Q: The target is a type II toxin-antitoxin system HicB family antitoxin from Thermoactinomycetaceae: MMKNHYVYPVVFEQAKNNVSFYFPDFPGFVGTHETVAKGISAARDLLEEAILQYEAASKPLPSPSDPKSIKLYDPTDRIVFIDVWMPPDEKNNNE

The starting antibody Fv, numbered sequentially along each chain, is: VH: QVQLVESGGGVVQPGRSLRLSCAASGFTFRYYQMHWVRQAPGKGLEWVAVILSRGSSTYYTDSVKGRFTISRDNSKNTLYLQMNTLRAEDTAVYYCARAEFDLDDHAHFYMDVWGKGTTVTVSS VL: DIQMTQSPSSLSASVGDRVTITCRASQSIGYDLNWYQQKPGKAPKLLIYAADKLQSGVPSRFSGSGSGTDFTLTISSLQPEDFATYYCQQARFFTGTFGGGTKVEIK

The two are predicted to dock like this:
Amino acid sequence: MMKNHYVYPVVFEQAKNNVSFYFPDFPGFVGTHETVAKGISAARDLLEEAILQYEAASKPLPSPSDPKSIKLYDPTDRIVFIDVWMPPDEKNNNE
Amino acid sequence: QVQLVESGGGVVQPGRSLRLSCAASGFTFRYYQMHWVRQAPGKGLEWVAVILSRGSSTYYTDSVKGRFTISRDNSKNTLYLQMNTLRAEDTAVYYCARAEFDLDDHAHFYMDVWGKGTTVTVSS
Amino acid sequence: DIQMTQSPSSLSASVGDRVTITCRASQSIGYDLNWYQQKPGKAPKLLIYAADKLQSGVPSRFSGSGSGTDFTLTISSLQPEDFATYYCQQARFFTGTFGGGTKVEIK
């Protein structure tokens, strides 16, 4: 069985003029954008990057965190689930 | 041996276009974020653009947004910078740089391999 | 955009001196700061990543510290080969903004 579909939670933190996001399961993969909508698109691209970097390093992917176990520090923080489709890594994907 | 070789620099008039290439060898190109960094004569380093490993997202410094396009062809191990509507202030040595990730504690990128640069001169 | 302010812009020091270079980010970048050395006519070379991690092959007289907005590069005993320009770089939020550089001249 081959898995090409991944789903992970991302936490969005609202600031005055922008949003920031981070992945509880991928420490250090963070971003900031003007809006939540742009942030969701960027988070999907960054999740693809994170999965690729773990595969490149031969590191096992962490299991996605249970939303109930994610500690939020501000009432305006939001958890969003991001899905990505990743082709198998045995060759380049022409797009 | 890991290597990056830039090409495509030259002397052009303002308003014209140039396309820079960066040929990568000695490593698995598709695993790495790639950057362009420039340095005007006598000035410091200026980050220009980044493209993620799969080519999915790009980011630019404000002074080049709408004029420059970073792209990559992972099947040819090549990074590109299309520079349109060139201005005198775009005159610089242009470096391509490979970003490596440290995943030990939290992910952190750094530019561990640089090319020797290619010179772009924009003047009449 | 994150602005990186580096100081001093230049300094002169003698071989054996302790040299300190500072870098300030316009907003918190956690530990996502790199230091590079550049000699005239050459591409930059990585010294320190993630604020305080020494790159392989870099002499132990180089060290980095700081977090949040304030960061420091220290050369504990300046050597003749350390005559160069030093740049900080933020490595948060997909971008890689550089500081203005610090030129270190041997007195």

A: All structures and binding outcomes here are predictions from modeled complexes, not measurements.

Q: The first candidate changes heavy-chain Gln33 to Asn in CDR-H1, where the glutamine only grazes target Glu49. Is that predicted to be a help, a hindrance, or neither?

A: A hindrance, so the start remains the running best. Asn33 hydrogen-bonds to target Glu49, but heavy-chain Leu52 and Ser56 lose target Asp45, and heavy-chain His106 loses target Pro27. The shorter side chain may make its bond at the expense of packing elsewhere.

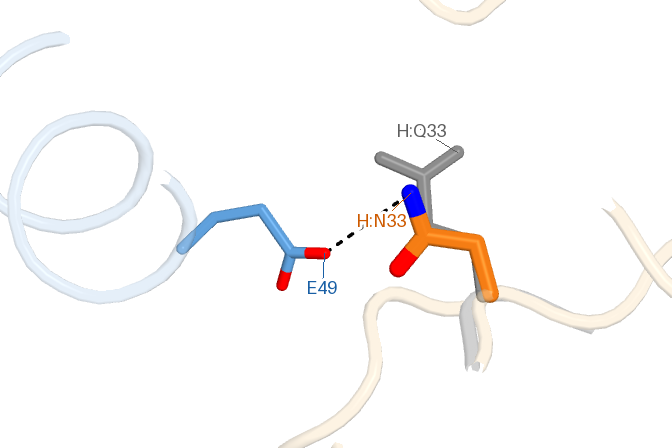
Heavy-chain Gln33 to Asn beside target Glu49, with the old side chain gray, the new one orange and target residues blue. Here and below, any dashes link polar atoms that lie close in one sampled model; the description keeps to bonds found in a majority of the models.

Q: Heavy-chain Ala107, in CDR-H3, packs against target Gly28 and Phe29 and forms a backbone-to-backbone hydrogen bond with target Pro27. With Ala107 to Gln, is the binder predicted to become less sticky?

A: Yes, far less. Gln107 keeps only the Gly28 contact, and heavy-chain Phe101 also comes away from target Phe29. A small side chain probably lets the two backbones approach closely enough to bond.

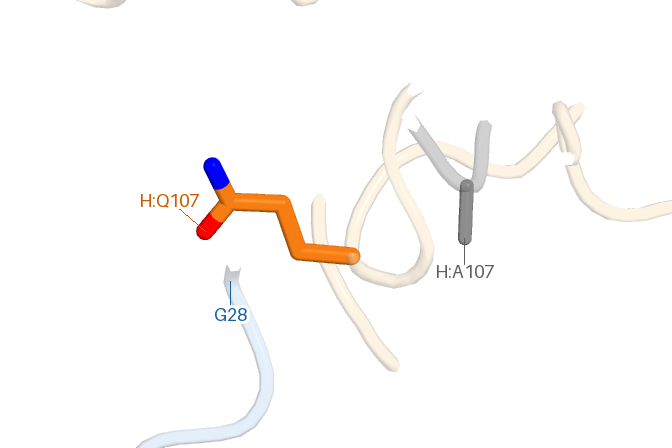
Heavy-chain Ala107 to Gln near target Gly28, with the old binder laid onto the new pose.

Q: Heavy-chain Leu52, in CDR-H2, rests on Asp45 and Glu49 of a target helix. Is Leu52 to Phe tolerated without loss of predicted affinity?

A: Yes, and predicted affinity even improves, making this the running best. Phe52 keeps those contacts and reaches target Leu46, although heavy-chain Tyr59 loses target His33. The larger ring likely covers more of the helix's nonpolar surface.

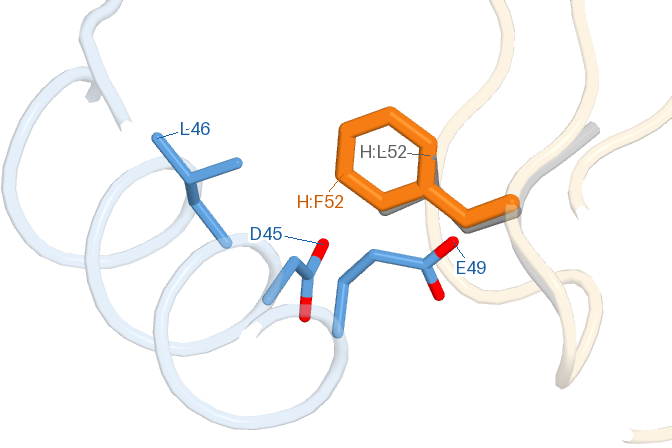
Heavy-chain Leu52 to Phe with target Asp45, Leu46 and Glu49.

Q: Heavy-chain Leu103, in CDR-H3, nestles against target Phe29, Gln53, Tyr54 and Lys59. What is the computed verdict on Leu103 to Val?

A: A large hindrance, with no reliable bound arrangement emerging. Valine is also hydrophobic, but it is shorter and branches nearer the backbone, so it probably cannot fill the space between the target's loop and helix.

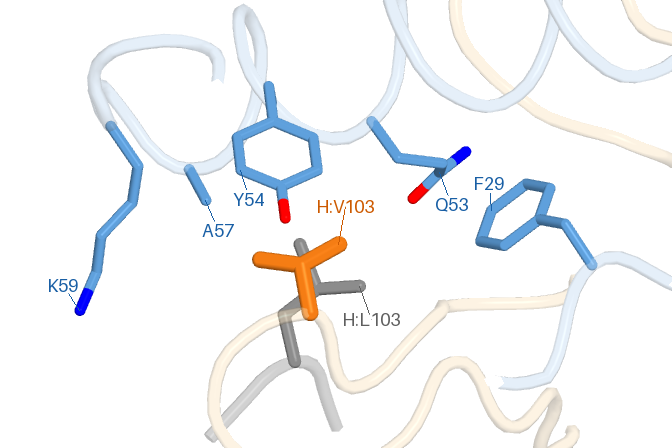
Heavy-chain Leu103 to Val with target Phe29, Gln53, Tyr54, Ala57 and Lys59.

Q: In the running best, heavy-chain Gln33 hydrogen-bonds to target Glu49. Does Gln33 to Met make the modeled binder less sticky?

A: No, it is predicted to become stickier, and this is the new running best. Met33 packs against Glu49, and light-chain Phe93 gains target Gly31 and Thr32, while heavy-chain Ser53 loses its hydrogen bond to target Gln53. Taken with the asparagine result, this suggests that flexible packing matters more here than a hydrogen bond.

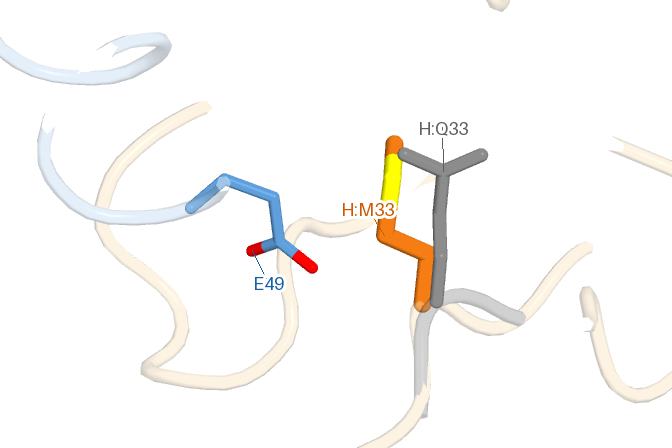
Heavy-chain Gln33 to Met beside target Glu49.

Q: The next candidate combines heavy-chain Arg54 to Leu, His106 to Arg and Met111 to Leu with light-chain Phe94 to Ser. Arg54 lies against target Glu48 and Leu52, forming a salt bridge with the glutamate. His106 touches target Gly28, Met111 has no lasting contact, and Phe94 rests on target Leu46. Is the set tolerated in the model?

A: Yes, and predicted affinity rises, so all four mutations enter the running best. Leu54 gives up the salt bridge but packs on target Glu48, Leu52 and Pro87. Arg106 covers target Pro27 as well as Gly28, Leu111 still makes no lasting contact, and Ser94 only brushes target Leu46. The added packing may outweigh the losses, but no single mutation can be credited.

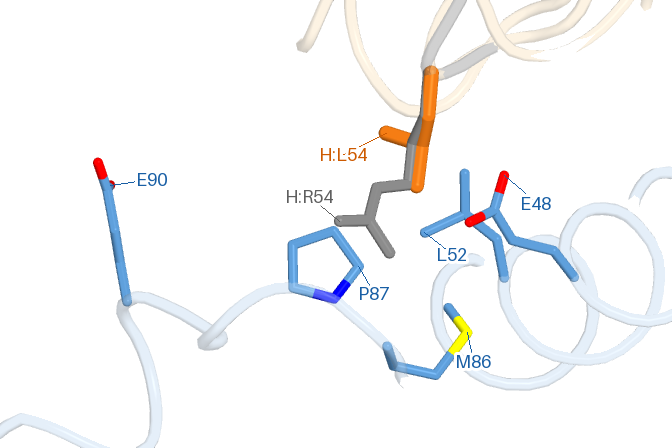
Heavy-chain Arg54 to Leu with target Glu48, Leu52, Met86, Pro87 and Glu90.

Q: Now take heavy-chain Tyr31 to Trp, Met33 to Asn, Ser53 to Arg and Arg106 to Met. Tyr31 sits on target Leu52 and Ala56, with a backbone hydrogen bond to target Gln53. Met33 packs on target Glu49, Ser53 hydrogen-bonds to it, and Arg106 covers target Pro27 and Gly28. Do they help or hinder predicted binding?

A: They hinder it greatly, and the complex cannot be modeled with confidence. Asn33 was already unfavorable alone, and the larger Trp31 and Arg53 may crowd the helix, though their shares cannot be separated.

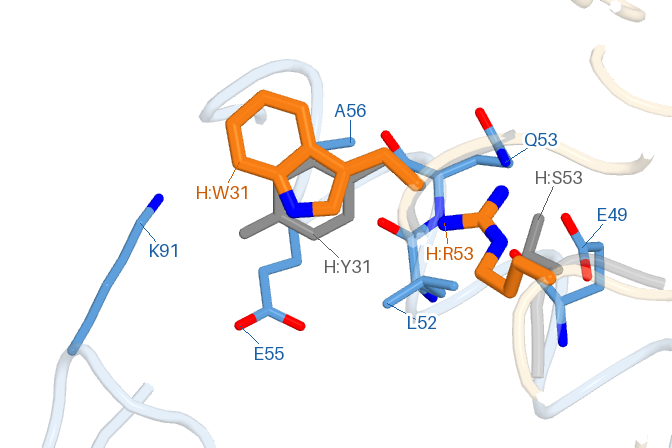
Heavy-chain Tyr31 to Trp and Ser53 to Arg, laid onto the earlier design's pose, near target Glu49, Leu52, Gln53 and Ala56.

Q: Another candidate has heavy-chain Phe52 to Lys, Leu54 to Met, Leu103 to Thr and Ala107 to His. On the target, Phe52 covers Asp45, Leu46 and Glu49, and Leu54 meets Glu48, Leu52 and Pro87. Leu103 sits among target Phe29, Gln53, Tyr54 and Lys59, and Ala107 holds the target's Pro27 to Phe29 loop. Is this binder expected to be less sticky?

A: Yes, much less, and its placement on the target is uncertain. Shortening residue 103 and enlarging residue 107 each hurt before, so both are plausible causes, as is losing the Phe52 ring.

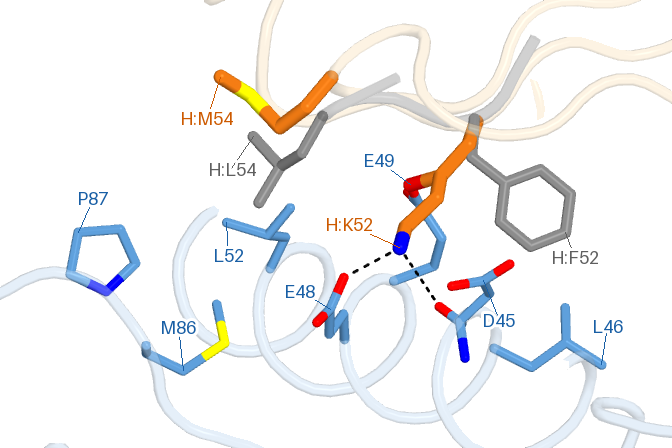
Heavy-chain Phe52 to Lys and Leu54 to Met near target Asp45, Leu46, Glu48, Glu49, Leu52 and Pro87.

Q: Consider heavy-chain Tyr31 to Phe, Phe52 to Met, Leu54 to Ile and Ser57 to Arg. The first three original residues line the target helix between Asp45 and Ala56, while Ser57 packs against and hydrogen-bonds to target Asp45. Is predicted affinity preserved?

A: No, much of it is lost, and the binder shifts. Arg57 forms a salt bridge with target Asp45, hydrogen-bonds to target Ser41 and touches target Ala42. However, Phe31 loses target Leu52, Met52 retains only target Glu49, and Ile54 merely skims target Glu48 and Leu52. Heavy-chain Leu103 also loses target Phe29, and Ala107 loses its backbone bond. The new polar contacts apparently cannot make up for the looser fit.

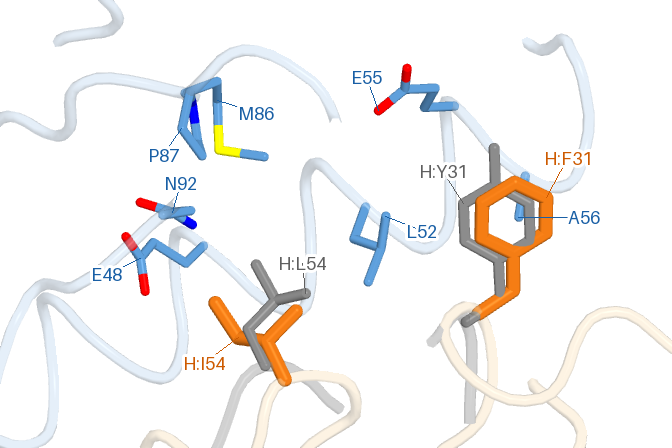
Heavy-chain Tyr31 to Phe and Leu54 to Ile near target Glu48, Leu52, Ala56 and Pro87.

Q: Next come heavy-chain Ser53 to Phe, Leu54 to Val, Tyr59 to Phe and Phe101 to Lys. Ser53 hydrogen-bonds to target Glu49, Leu54 meets target Glu48, Leu52 and Pro87, Tyr59 grazes target Ala42, and Phe101 packs on target Phe29 and Gln53. What is the predicted verdict?

A: A severe hindrance, with no dependable binding position. Phe53 has no hydroxyl to offer target Glu49, Val54 has less reach, and Lys101 puts a charge where a ring packed. Any of these could contribute.

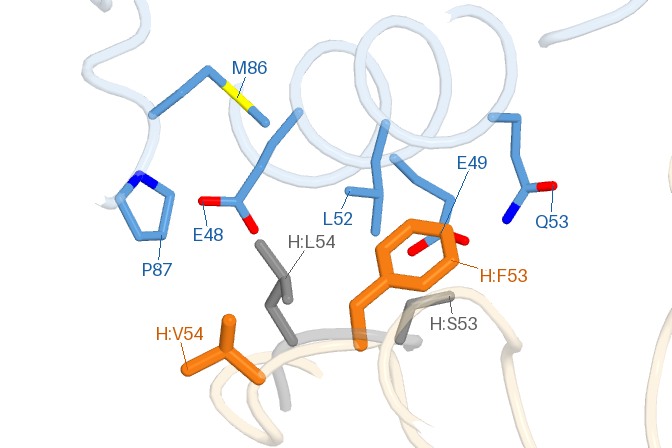
Heavy-chain Ser53 to Phe and Leu54 to Val, laid onto the earlier design's pose, near target Glu48, Glu49, Leu52, Gln53 and Pro87.

Q: Heavy-chain Met33 lies against target Glu49. Does Met33 to Phe alone make the modeled binder less sticky?

A: Yes, far less, and the model settles on no convincing complex. Hydrophobicity alone does not seem to be enough. A rigid ring is probably too bulky here, whereas methionine is slim and longer than asparagine.

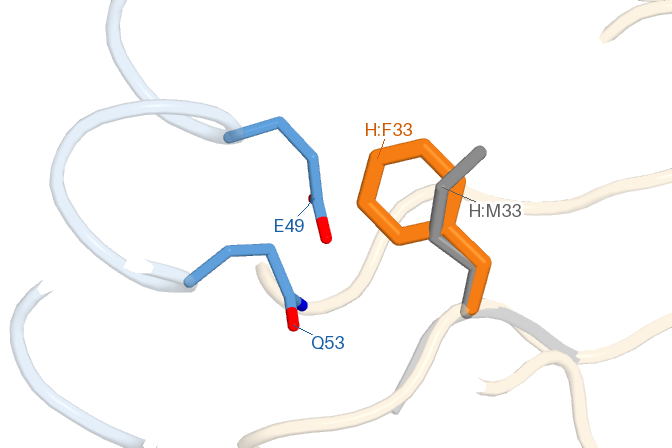
Heavy-chain Met33 to Phe, laid onto the earlier design's pose, with target Glu49 and Gln53.

Q: Heavy-chain Asp104, in CDR-H3, makes only glancing contact with target Lys59. Is Asp104 to Gly tolerated?

A: Yes, with predicted affinity about unchanged, so the running best stays. Gly104 makes a backbone hydrogen bond to target Lys59, which seems to bring little net benefit.

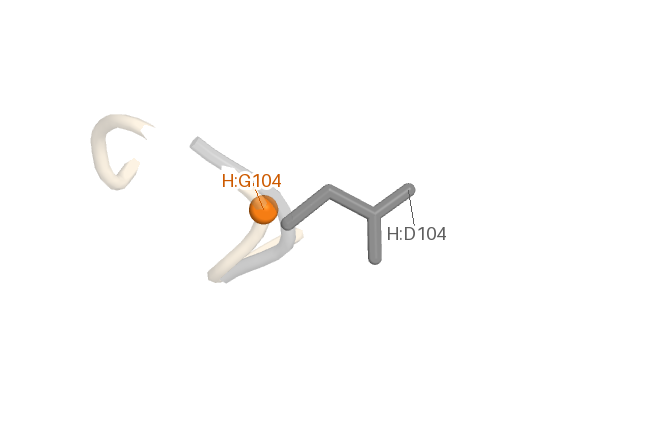
Heavy-chain Asp104 to Gly, with no target residue close enough to draw.

Q: At that same position beside target Lys59, would heavy-chain Asp104 to Ile help or hinder predicted binding?

A: Neither, really. Ile104 also just grazes the lysine. Since aspartate, glycine and isoleucine fare alike, this side chain probably contributes little.

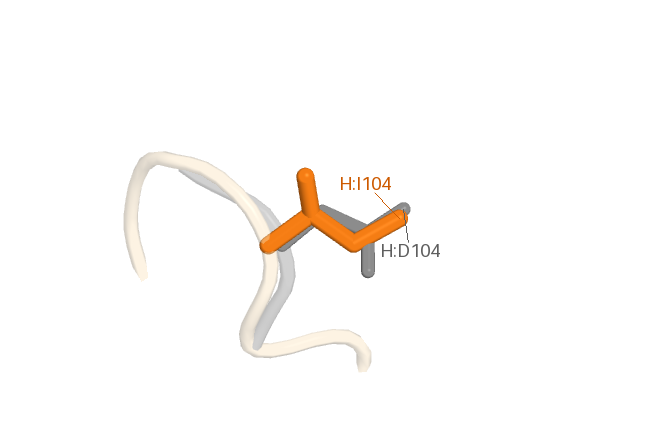
Heavy-chain Asp104 to Ile, with no target residue near enough to show.

Q: Its neighbor, heavy-chain Asp105, brushes target Pro27. With Asp105 to Glu, is the binder expected to be less sticky?

A: No, about equally sticky in the model. Glu105 keeps the charge and the faint contact, so the extra length appears to find nothing useful.

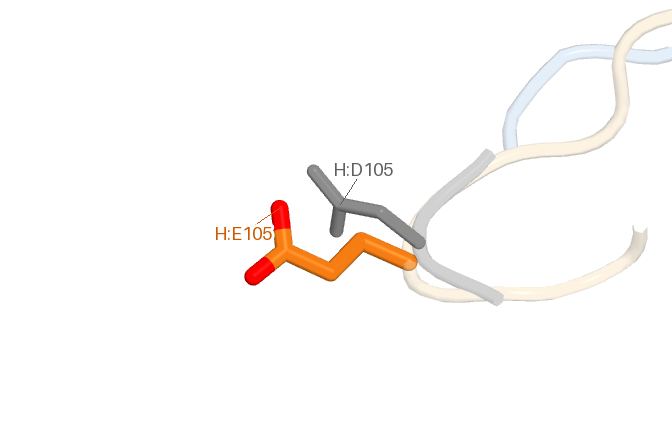
Heavy-chain Asp105 to Glu, with no target residue within drawing range.

Q: This candidate joins heavy-chain Phe109 to Tyr with light-chain Ala91 to Ser, Phe93 to Pro and Gly96 to Ala. Only Phe93, in CDR-L3, has steady contacts, along the target strand at Val30, Gly31 and Thr32. Is the set tolerated?

A: Yes, predicted affinity is about the same, and the mutations are not kept. Pro93 lightly touches target Gly28, Phe29, Val30 and Leu46, the other new residues make no steady contact, and heavy-chain Tyr59 regains target His33. The Phe93 ring may be dispensable, or the other changes may offset its loss.

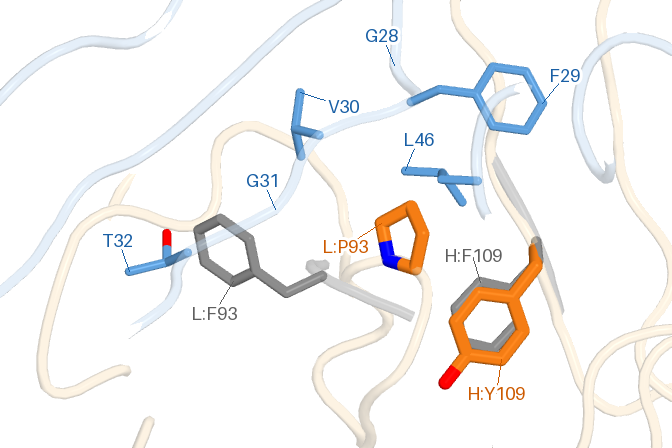
Light-chain Phe93 to Pro and heavy-chain Phe109 to Tyr, with target Gly28 through Thr32 and Leu46.

Q: What about heavy-chain Phe52 to Lys, Leu54 to Ile and Ser57 to Asn, with light-chain Phe93 to His? On the target, Phe52 covers Asp45, Leu46 and Glu49, Leu54 meets Glu48, Leu52 and Pro87, Ser57 bonds to Asp45, and Phe93 lines the strand. Help, hindrance, or neither?

A: A large predicted hindrance, without a trustworthy bound structure. Lysine might seem suited to this acidic helix, but both candidates carrying Lys52 fare badly. Lost packing is a plausible reason, although neither isolates that mutation.

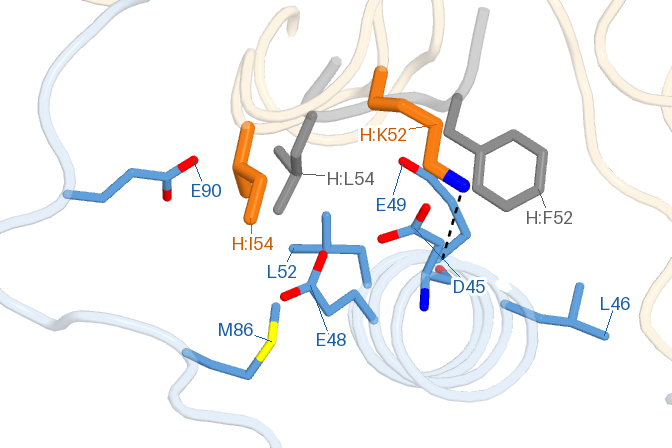
Heavy-chain Leu54 to Ile and Phe52 to Lys near target Asp45, Leu46, Glu48, Glu49 and Leu52.

Q: Which design is best overall?

A: The one carrying heavy-chain Gln33 to Met, Leu52 to Phe, Arg54 to Leu, His106 to Arg and Met111 to Leu, plus light-chain Phe94 to Ser. It is predicted to bind far better than the start, with a confidently modeled interface.

Its sequence is: VH: QVQLVESGGGVVQPGRSLRLSCAASGFTFRYYMMHWVRQAPGKGLEWVAVIFSLGSSTYYTDSVKGRFTISRDNSKNTLYLQMNTLRAEDTAVYYCARAEFDLDDRAHFYLDVWGKGTTVTVSS VL: DIQMTQSPSSLSASVGDRVTITCRASQSIGYDLNWYQQKPGKAPKLLIYAADKLQSGVPSRFSGSGSGTDFTLTISSLQPEDFATYYCQQARFSTGTFGGGTKVEIK

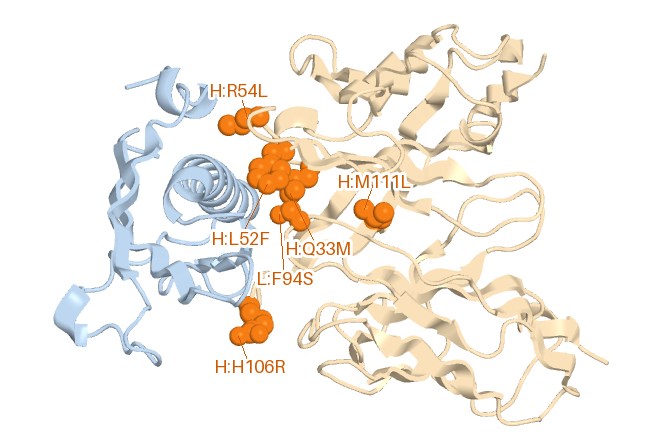
The whole final complex, with the target pale blue, the binder pale orange and side chains that differ from the start as orange spheres.

Q: What does this target want from a binder?

A: The predictions favor close packing along the target's Asp45 to Ala56 helix and its Pro27 to Phe29 loop. The clearest heavy-chain preferences are an aromatic ring at 52, slim and flexible methionine at 33, leucine's reach at 103, and small alanine at 107, whose backbone bonds to the loop.

The best design also uses heavy-chain Tyr31, Leu54, Phe101 and Arg106 for packing, Ser53, Ser56 and Ser57 for hydrogen bonds to the helix's acidic residues, and Arg30 for a salt bridge to target Asp89. Light-chain Arg92 and Phe93 rest on the target strand. None of these is tested alone. Heavy-chain 104 and 105 accept the substitutions tried, without gain.

The predictions argue against a short polar residue or a ring at heavy-chain 33, a shorter side chain at 103 and a bulkier one at 107. They also disfavor giving up packing for a new hydrogen bond or salt bridge, even against so acidic a helix.